Client: The target is U101-Liphistoxin-Lth1a_1 from Liphistius: MKTLLVMAAVISYFGVYPGKMTGGWKDCSPEESKIKDFAKAAASNISQSSNSLYHSKMFCVTNAKSQVVSGIKYKIVFEMGPTVCKKNKANINIESCEPLEYSHPQTCSITVWDQPWRSSTKFYFEPCTPHVENKCNRG

The starting nanobody is: DVQLVESGGGLVQPGGSLRLSCAASESTFSKFHRAWYRQGPGEQRELVAVITSSGDAAYADSVKGRFTISRDNAKNMVYLLMSNLRPEDTAVYYCNRYSPGPWGQGTQVTVSS

Modelled complex:
């Protein structure tokens, strides 16, 4: 296996770091569009499952962690809350709905297991925590 | 805007090796997971390998043990070391973020005897 060791040494020689096959949970940027998209999808599911007459939407992602497994797992924390848009109206673009003033957002956590090689994305929901101080810029 | 310049492709015999490079022009390079994709003739673009912002990597089953992804955050570079190449690896290879933005021109890899 000397050829493989030489190739590994060559990679290190160029000042690069070979990627690990797996790792534990580590912080990652909330700014990644897949993370925002996953959080928005989760917020839509939570909104549709609620008894409220108004749509709720994601305000921002506040924290994200990733773990390499078979694919990538994400732990995503985001704020969401009610908007002015009623659920009984058709053709609403929820993302353009203004947040309700003087409402309290909730903090929600999800885990997403994204396996693009298997065309599989699985969501795992934790209960949301109400009465959260607003950390997102709503307007 | 982000610009991606892939290089290092070429014609190689089966069993051979190539090292692909990707220069990314963005100030937030180190914050994002980075990936290599490929598109064979008449095929959809597919994810080949990903390296997280923290340096962990995952690979498509078809390339595990043969390909190694790496990154150099100081130089805004991503690399793909390909060894034991097969005709099935023939494709245009593209780098991007794991959540992809606009694509570069790619670099052609052709594995043929």
């Amino acid at each position: 296996m000397k050829t493989l060791l030489v190739m590994a040494a060559v990679i290190s020689y160029f000042g690069v770091y070979p990627g690990k096959m797996t790792g534990g949970w580590k912080d990652c940027s909330p700014e990644e569009s897949k993370i925002k998209d996953f959080a928005k999808a989760a917020a839509s599911n939570i909104s549709q499952s609620s008894n409220s007459l108004y749509h709720s939407k994601m305000f921002c992602v506040t924290n994200a962690k990733s773990q390499v497994v078979s694919g990538i797992k994400y732990k995503i924390v985001f704020e969401m809350g009610p908007t002015v848009c009623k659920k009984n109206k058709a053709n609403i673009n929820i993302e353009s709905c203004e947040p309700l003033e003087y409402s309290h957002p909730q903090t929600c956590s999800i885990t997403v297991w994204d396996q693009p090689w298997r065309s599989s994305t699985k969501f795992y929901f934790e209960p949301c925590t109400p009465h959260v101080e607003n950390k997102c810029n709503r307007g | 805007d982000v610009q991606l310049v892939e290089s290092g492709g070429g014609l190689v015999q089966p069993g051979g090796s190539l090292r692909l490079s990707c220069a990314a022009s963005e100030s937030t390079f180190s914050k994002f997971h980075r990936a290599w994709y490929r598109q064979g003739p008449g095929e959809q673009r597919e994810l080949v390998a990903v390296i997280t912002s923290s340096g962990d990597a995952a690979y498509a089953d078809s390339v595990k043990g043969r390909f190694t992804i790496s990154r150099d955050n100081a130089k805004n570079m991503v690399y793909l070391l390909m060894s034991n190449l097969r005709p099935e690896d023939t494709a245009v290879y593209y780098c991007n973020r794991y959540s992809p933005g606009p694509w570069g021109q790619g670099t052609q890899v052709t594995v043929s005897s």

Consultant: Every structure and binding effect here is a computer prediction, not a measurement.

Client: Numbering each chain sequentially, the first mutant has His33→Asn, Ser54→Gly, Tyr59→His and Ser99→Thr. What happens?

Consultant: The binder's His33 hydrogen-bonds to the target's Ser66 and Glu32 and rests against Tyr74. Ser54 touches target Lys26, Tyr59 meets Met21, and Ser99 meets Ser33 and Lys34. Predicted affinity falls sharply. No reliable bound structure emerges, and the loss cannot be assigned to any one substitution.

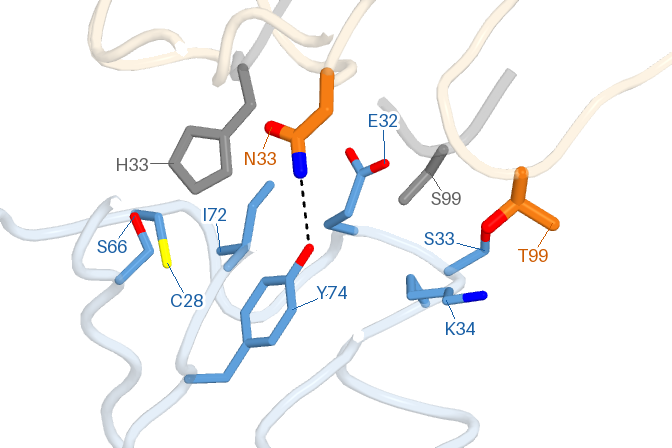
His33→Asn and Ser99→Thr near target Glu32, Lys34 and Ser66, with old side chains gray, new ones orange and target residues blue. These views use one predicted model apiece and draw its polar contacts as dashes; some don't hold up in repeat predictions, and the text doesn't count them.

Client: What about Lys31→Ala, Val50→Phe, Tyr59→His and Tyr98→Asn?

Consultant: Lys31 grazes target Ser29, Val50 touches Ile72, and Tyr59 touches Met21. Tyr98, in CDR3, lies against target Lys34, Ile72, Tyr74 and Pro116 and hydrogen-bonds to Asp114. This mutant is predicted to bind far worse, with no dependable placement. Losing the ring at 98 is a plausible cause, though it is not isolated.

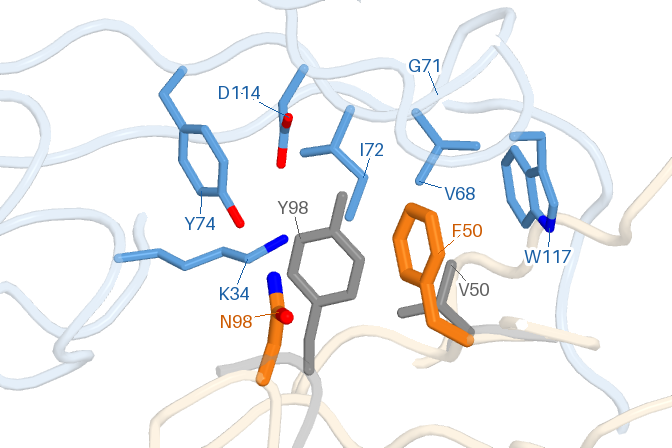
Tyr98→Asn and Val50→Phe, overlaid on the earlier pose near target Ile72, Tyr74 and Asp114.

Client: And Ser53→Lys alone?

Consultant: Ser53, in CDR2, only brushes target Asp27 and Cys28. Lysine is expected to reduce affinity greatly, despite the acidic residue nearby. Its contacts are uncertain, but there may be little room for a long side chain.

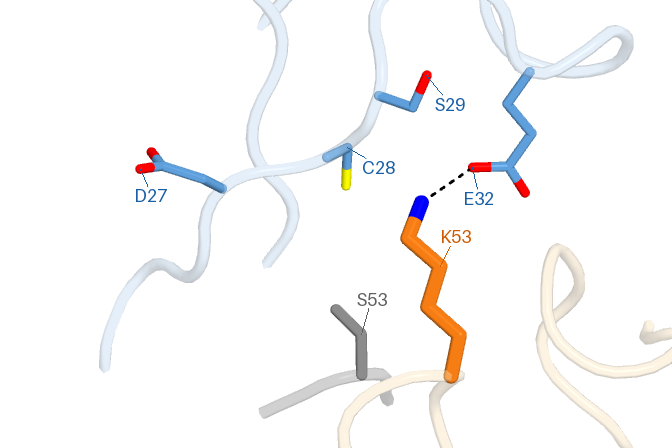
Ser53→Lys beside target Asp27 and Cys28.

Client: What does His33→Phe do?

Consultant: It replaces the CDR1 histidine that hydrogen-bonds to target Ser66 and leans on Glu32 and Tyr74. Predicted affinity rises, making this the best design so far. Phe33 keeps the backbone hydrogen bond to Glu32 and nestles among target Cys28, Glu32, Ser66, Ile72 and Tyr74. Fuller nonpolar packing probably outweighs the lost hydrogen bond to Ser66.

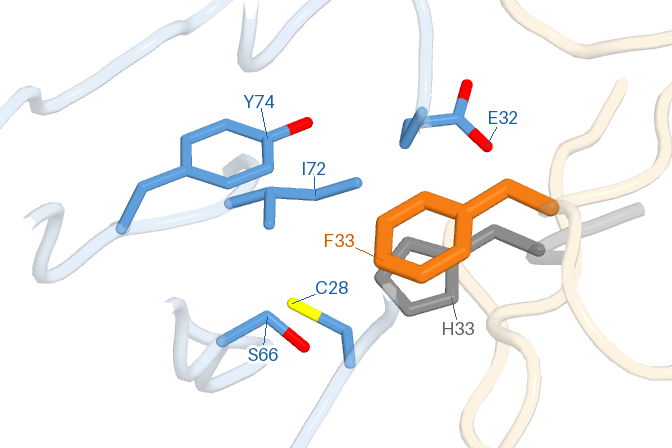
His33→Phe among target Cys28, Glu32, Ser66, Ile72 and Tyr74.

Client: With Phe33 carried forward, how does Asp56→Tyr fare?

Consultant: Asp56, in CDR2, forms a salt bridge with target Lys26 and touches Val68. The mutant is predicted to bind much worse. No trustworthy pose shows why, but a bulky neutral ring gives up the attraction to lysine and may crowd the site.

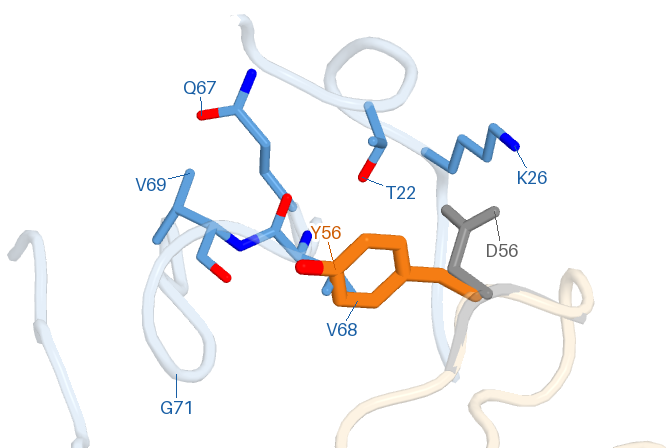
Asp56→Tyr, overlaid on the earlier pose near target Lys26 and Val68.

Client: Suppose the substitutions are Phe33→His, Ser54→Thr, Asp56→Ser and Ala58→Thr?

Consultant: Phe33 occupies the patch around target Ile72 and Tyr74, Ser54 and Asp56 meet Lys26, and Ala58 touches Trp117. Predicted affinity falls steeply, and the binder has no clear position. Undoing the gain at 33 and removing the charge at 56 could both contribute.

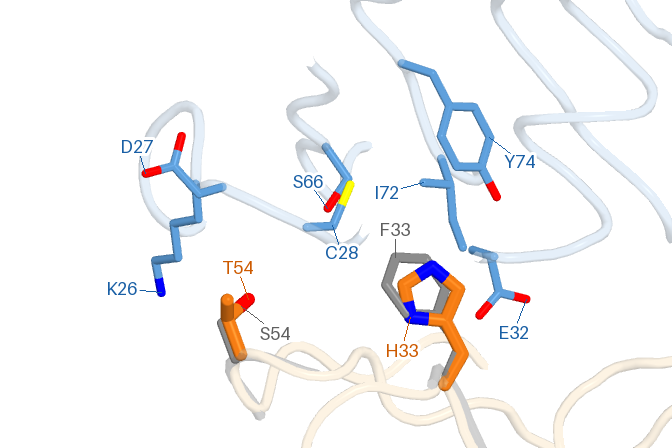
Phe33→His and Ser54→Thr, overlaid on the earlier pose near target Lys26, Ser66 and Tyr74.

Client: How about Arg34→Met, Asp56→Glu, Ala58→Ile and Ser99→Tyr?

Consultant: Arg34 has no consistent contact with the target. Asp56 pairs with target Lys26, Ala58 touches Trp117, and Ser99 touches Ser33 while hydrogen-bonding to the backbone of Lys34. Together the substitutions are expected to enhance affinity, so all four join Phe33 in the best design so far.

Ile58 reaches target Val68, Gly71, Ile72, Pro116 and Trp117, while the binder's Val50 loses touch with Ile72. Glu56 lies against target Lys26 and Val68 without the salt bridge, Tyr99 against Ser33 and Lys34 without the hydrogen bond, and Met34 makes no lasting contact. Filling the hydrophobic patch with isoleucine is an appealing explanation, but the credit belongs to the group.

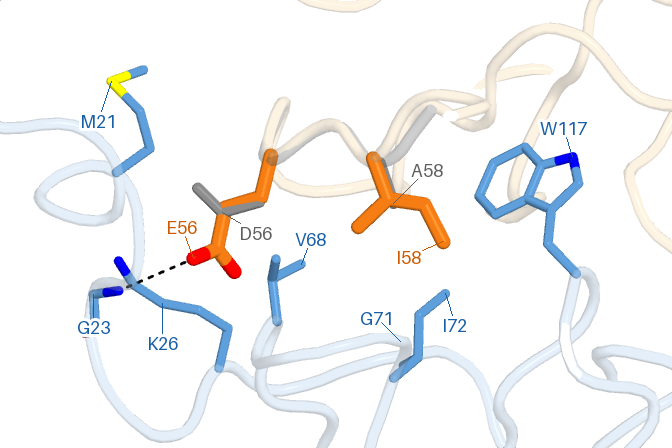
Ala58→Ile and Asp56→Glu near target Lys26, Val68, Ile72 and Trp117.

Client: On that background, what follows from Phe32→Tyr?

Consultant: The binder's Phe32, in CDR1, rests on the target's Glu32. Predicted affinity falls. Tyrosine only skims that glutamate, suggesting that the added hydroxyl keeps the ring from settling as closely.

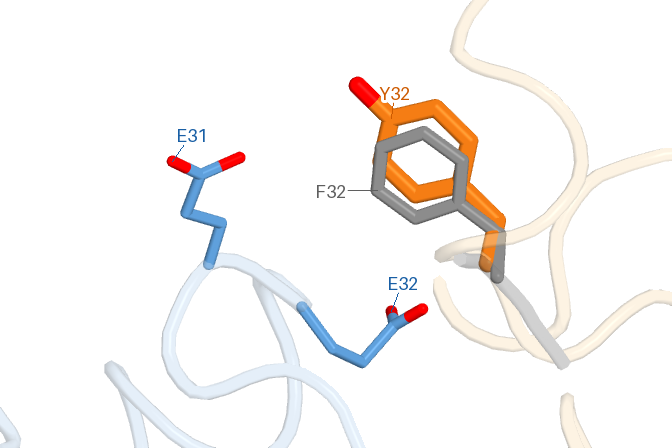
Phe32→Tyr beside target Glu31 and Glu32.

Client: And Ser53→Val?

Consultant: Ser53 still makes only glancing contact with target Asp27 and Cys28. With valine, the nanobody is predicted to bind far worse and cannot be placed reliably. Since lysine is also costly, the position may need something small, whether for clearance or for the shape of the loop. The contacts alone do not explain it.

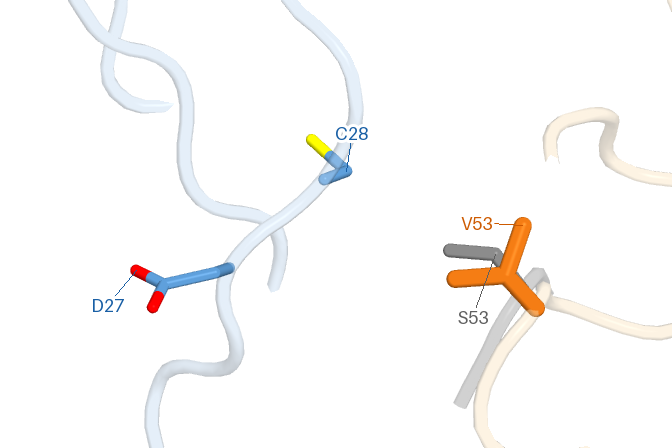
Ser53→Val beside target Asp27 and Cys28.

Client: What comes of Phe32→Ile, Ser53→Asp, Ile58→Ala and Tyr98→Met?

Consultant: Phe32 touches target Glu32, Ser53 borders Asp27 and Cys28, Ile58 spans the patch between Val68 and Trp117, and Tyr98 meets Lys34, Pro116 and Asp114. The combination is expected to reduce affinity severely. There is no credible complex to inspect, but alanine offers less packing surface, and methionine cannot reproduce tyrosine's hydrogen bond to Asp114. Either might matter, as might disturbing Ser53.

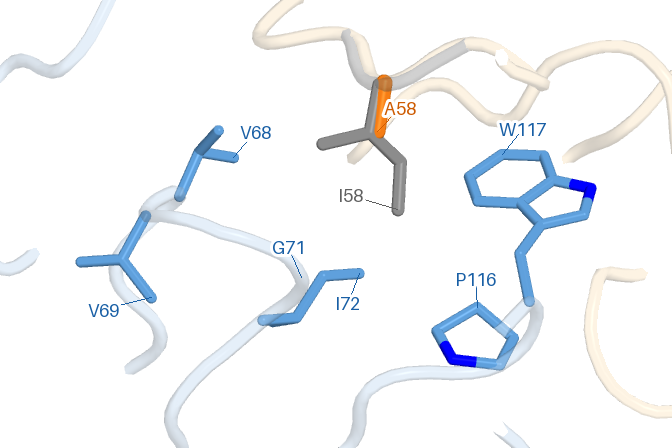
Ile58→Ala, overlaid on the earlier pose near target Val68, Ile72 and Trp117.

Client: What about Phe32→Tyr, Ser54→Asn, Tyr59→Asn and Tyr98→Pro?

Consultant: Phe32 sits on target Glu32 and Ser54 on Lys26. Tyr59 now just grazes Trp117, while Tyr98 touches Lys34 and Pro116 and bonds to Asp114. Predicted affinity falls a long way, leaving the new contacts undefined. Tyr32 is unfavorable by itself, and proline may add to that by removing the ring at 98 and constraining CDR3.

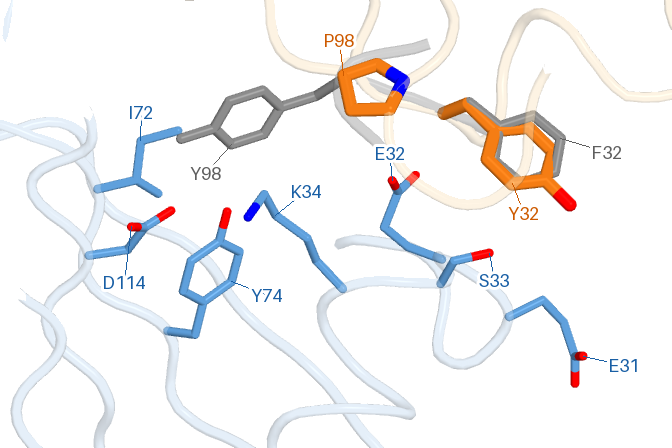
Tyr98→Pro and Phe32→Tyr, overlaid on the earlier pose near target Glu32, Lys34 and Asp114.

Client: How does Ile58→Lys do by itself?

Consultant: Ile58 is surrounded by target Val68, Gly71, Ile72, Pro116 and Trp117. The lysine mutant is predicted to bind much worse, with no convincing bound arrangement. This nonpolar patch probably cannot compensate a charged group for the water it would lose.

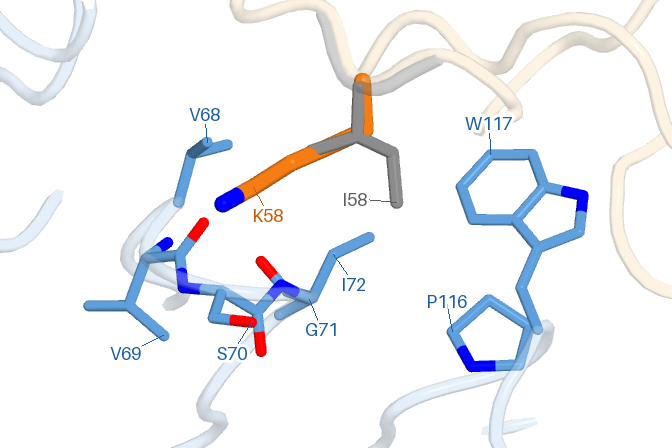
Ile58→Lys, overlaid on the earlier pose near target Val68, Ile72, Pro116 and Trp117.

Client: And Phe33→Leu?

Consultant: Phe33 presses against target Cys28, Ser66, Ile72 and Tyr74, with a backbone hydrogen bond to Glu32. Leucine is expected to reduce affinity sharply, and the pose becomes uncertain. Hydrophobicity alone seems insufficient. As phenylalanine also outperforms histidine, the site likely prefers a ring that is both flat and nonpolar.

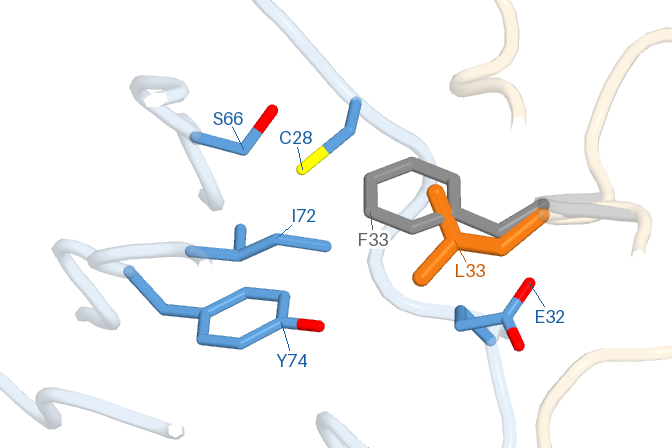
Phe33→Leu, overlaid on the earlier pose near target Cys28, Ile72 and Tyr74.

Client: What happens with Lys31→Leu, Phe32→Tyr, Glu56→Asp and Tyr99→Ser?

Consultant: Lys31 rests on target Ser29, Phe32 on Glu32, Glu56 on Lys26 and Val68, and Tyr99 on Ser33 and Lys34. Here predicted affinity falls. Leu31 and Ser99 keep the same partners and Asp56 regains the salt bridge to Lys26, but Tyr32 only brushes target Glu31, Glu32 and Ser33. The tyrosine could account for the decline, given its effect alone, so this does not settle which acid suits position 56.

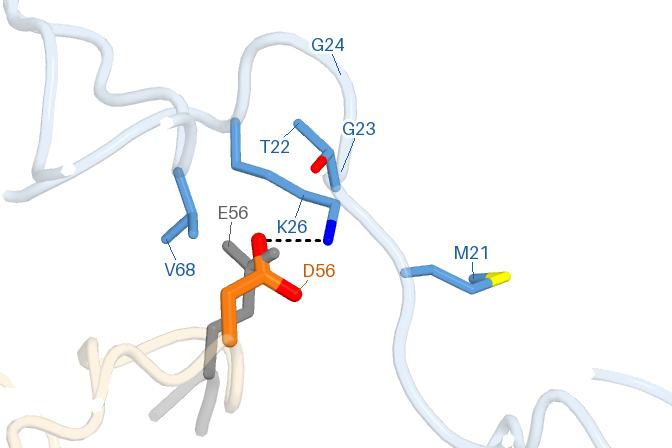
Glu56→Asp near target Lys26 and Val68.

Client: And with Lys31→Leu, Phe33→His, Ile58→Ala and Tyr99→Ser?

Consultant: Lys31 touches target Ser29, Tyr99 touches Ser33 and Lys34, and Phe33 and Ile58 cover neighboring patches that share Ile72. This mutant is predicted to bind far worse. Its contacts cannot be modelled with confidence, but weaker packing at both 33 and 58 is a reasonable inference.

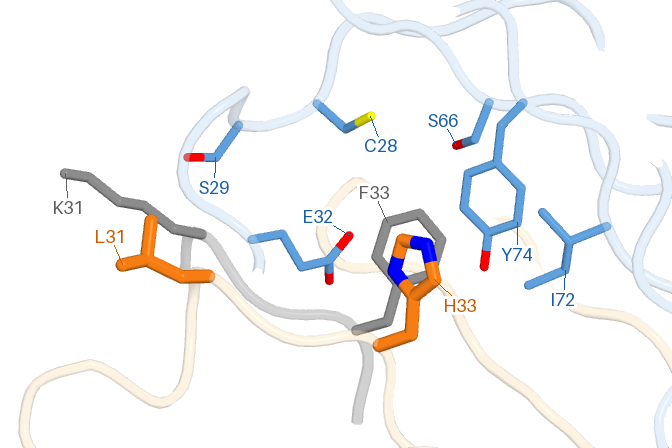
Phe33→His and Lys31→Leu near target Ser29, Glu32, Ile72 and Tyr74.

Client: Which design is best overall?

Consultant: The one carrying His33→Phe, Arg34→Met, Asp56→Glu, Ala58→Ile and Ser99→Tyr. It is predicted to bind far better than the starting nanobody, although confidence in its modelled interface is only moderate. Its sequence is: DVQLVESGGGLVQPGGSLRLSCAASESTFSKFFMAWYRQGPGEQRELVAVITSSGEAIYADSVKGRFTISRDNAKNMVYLLMSNLRPEDTAVYYCNRYYPGPWGQGTQVTVSS

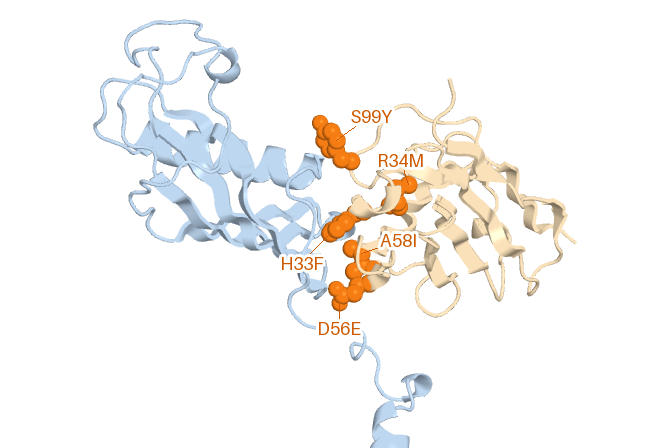
The whole final complex, with the target pale blue, the binder pale orange and side chains that differ from the start as orange spheres.

Client: So what does this target want from a binder?

Consultant: The predictions favor nonpolar packing around target Ile72: phenylalanine at binder position 33, against Cys28 and Tyr74, and a hydrophobic side chain such as isoleucine at 58, between Val68 and Trp117. Around these, they favor phenylalanine at 32, a small serine at 53, and an acidic residue at 56 near target Lys26.

The modelled interface also uses the binder's Tyr98, hydrogen-bonded to target Asp114, Tyr99 against Ser33 and Lys34, and framework Leu47 and Ala60 against Trp117, though no mutant isolates their contributions. The predictions argue against lysine at 58, leucine or histidine at 33, tyrosine at 32 or 56, and larger side chains at 53, however little that serine appears to touch.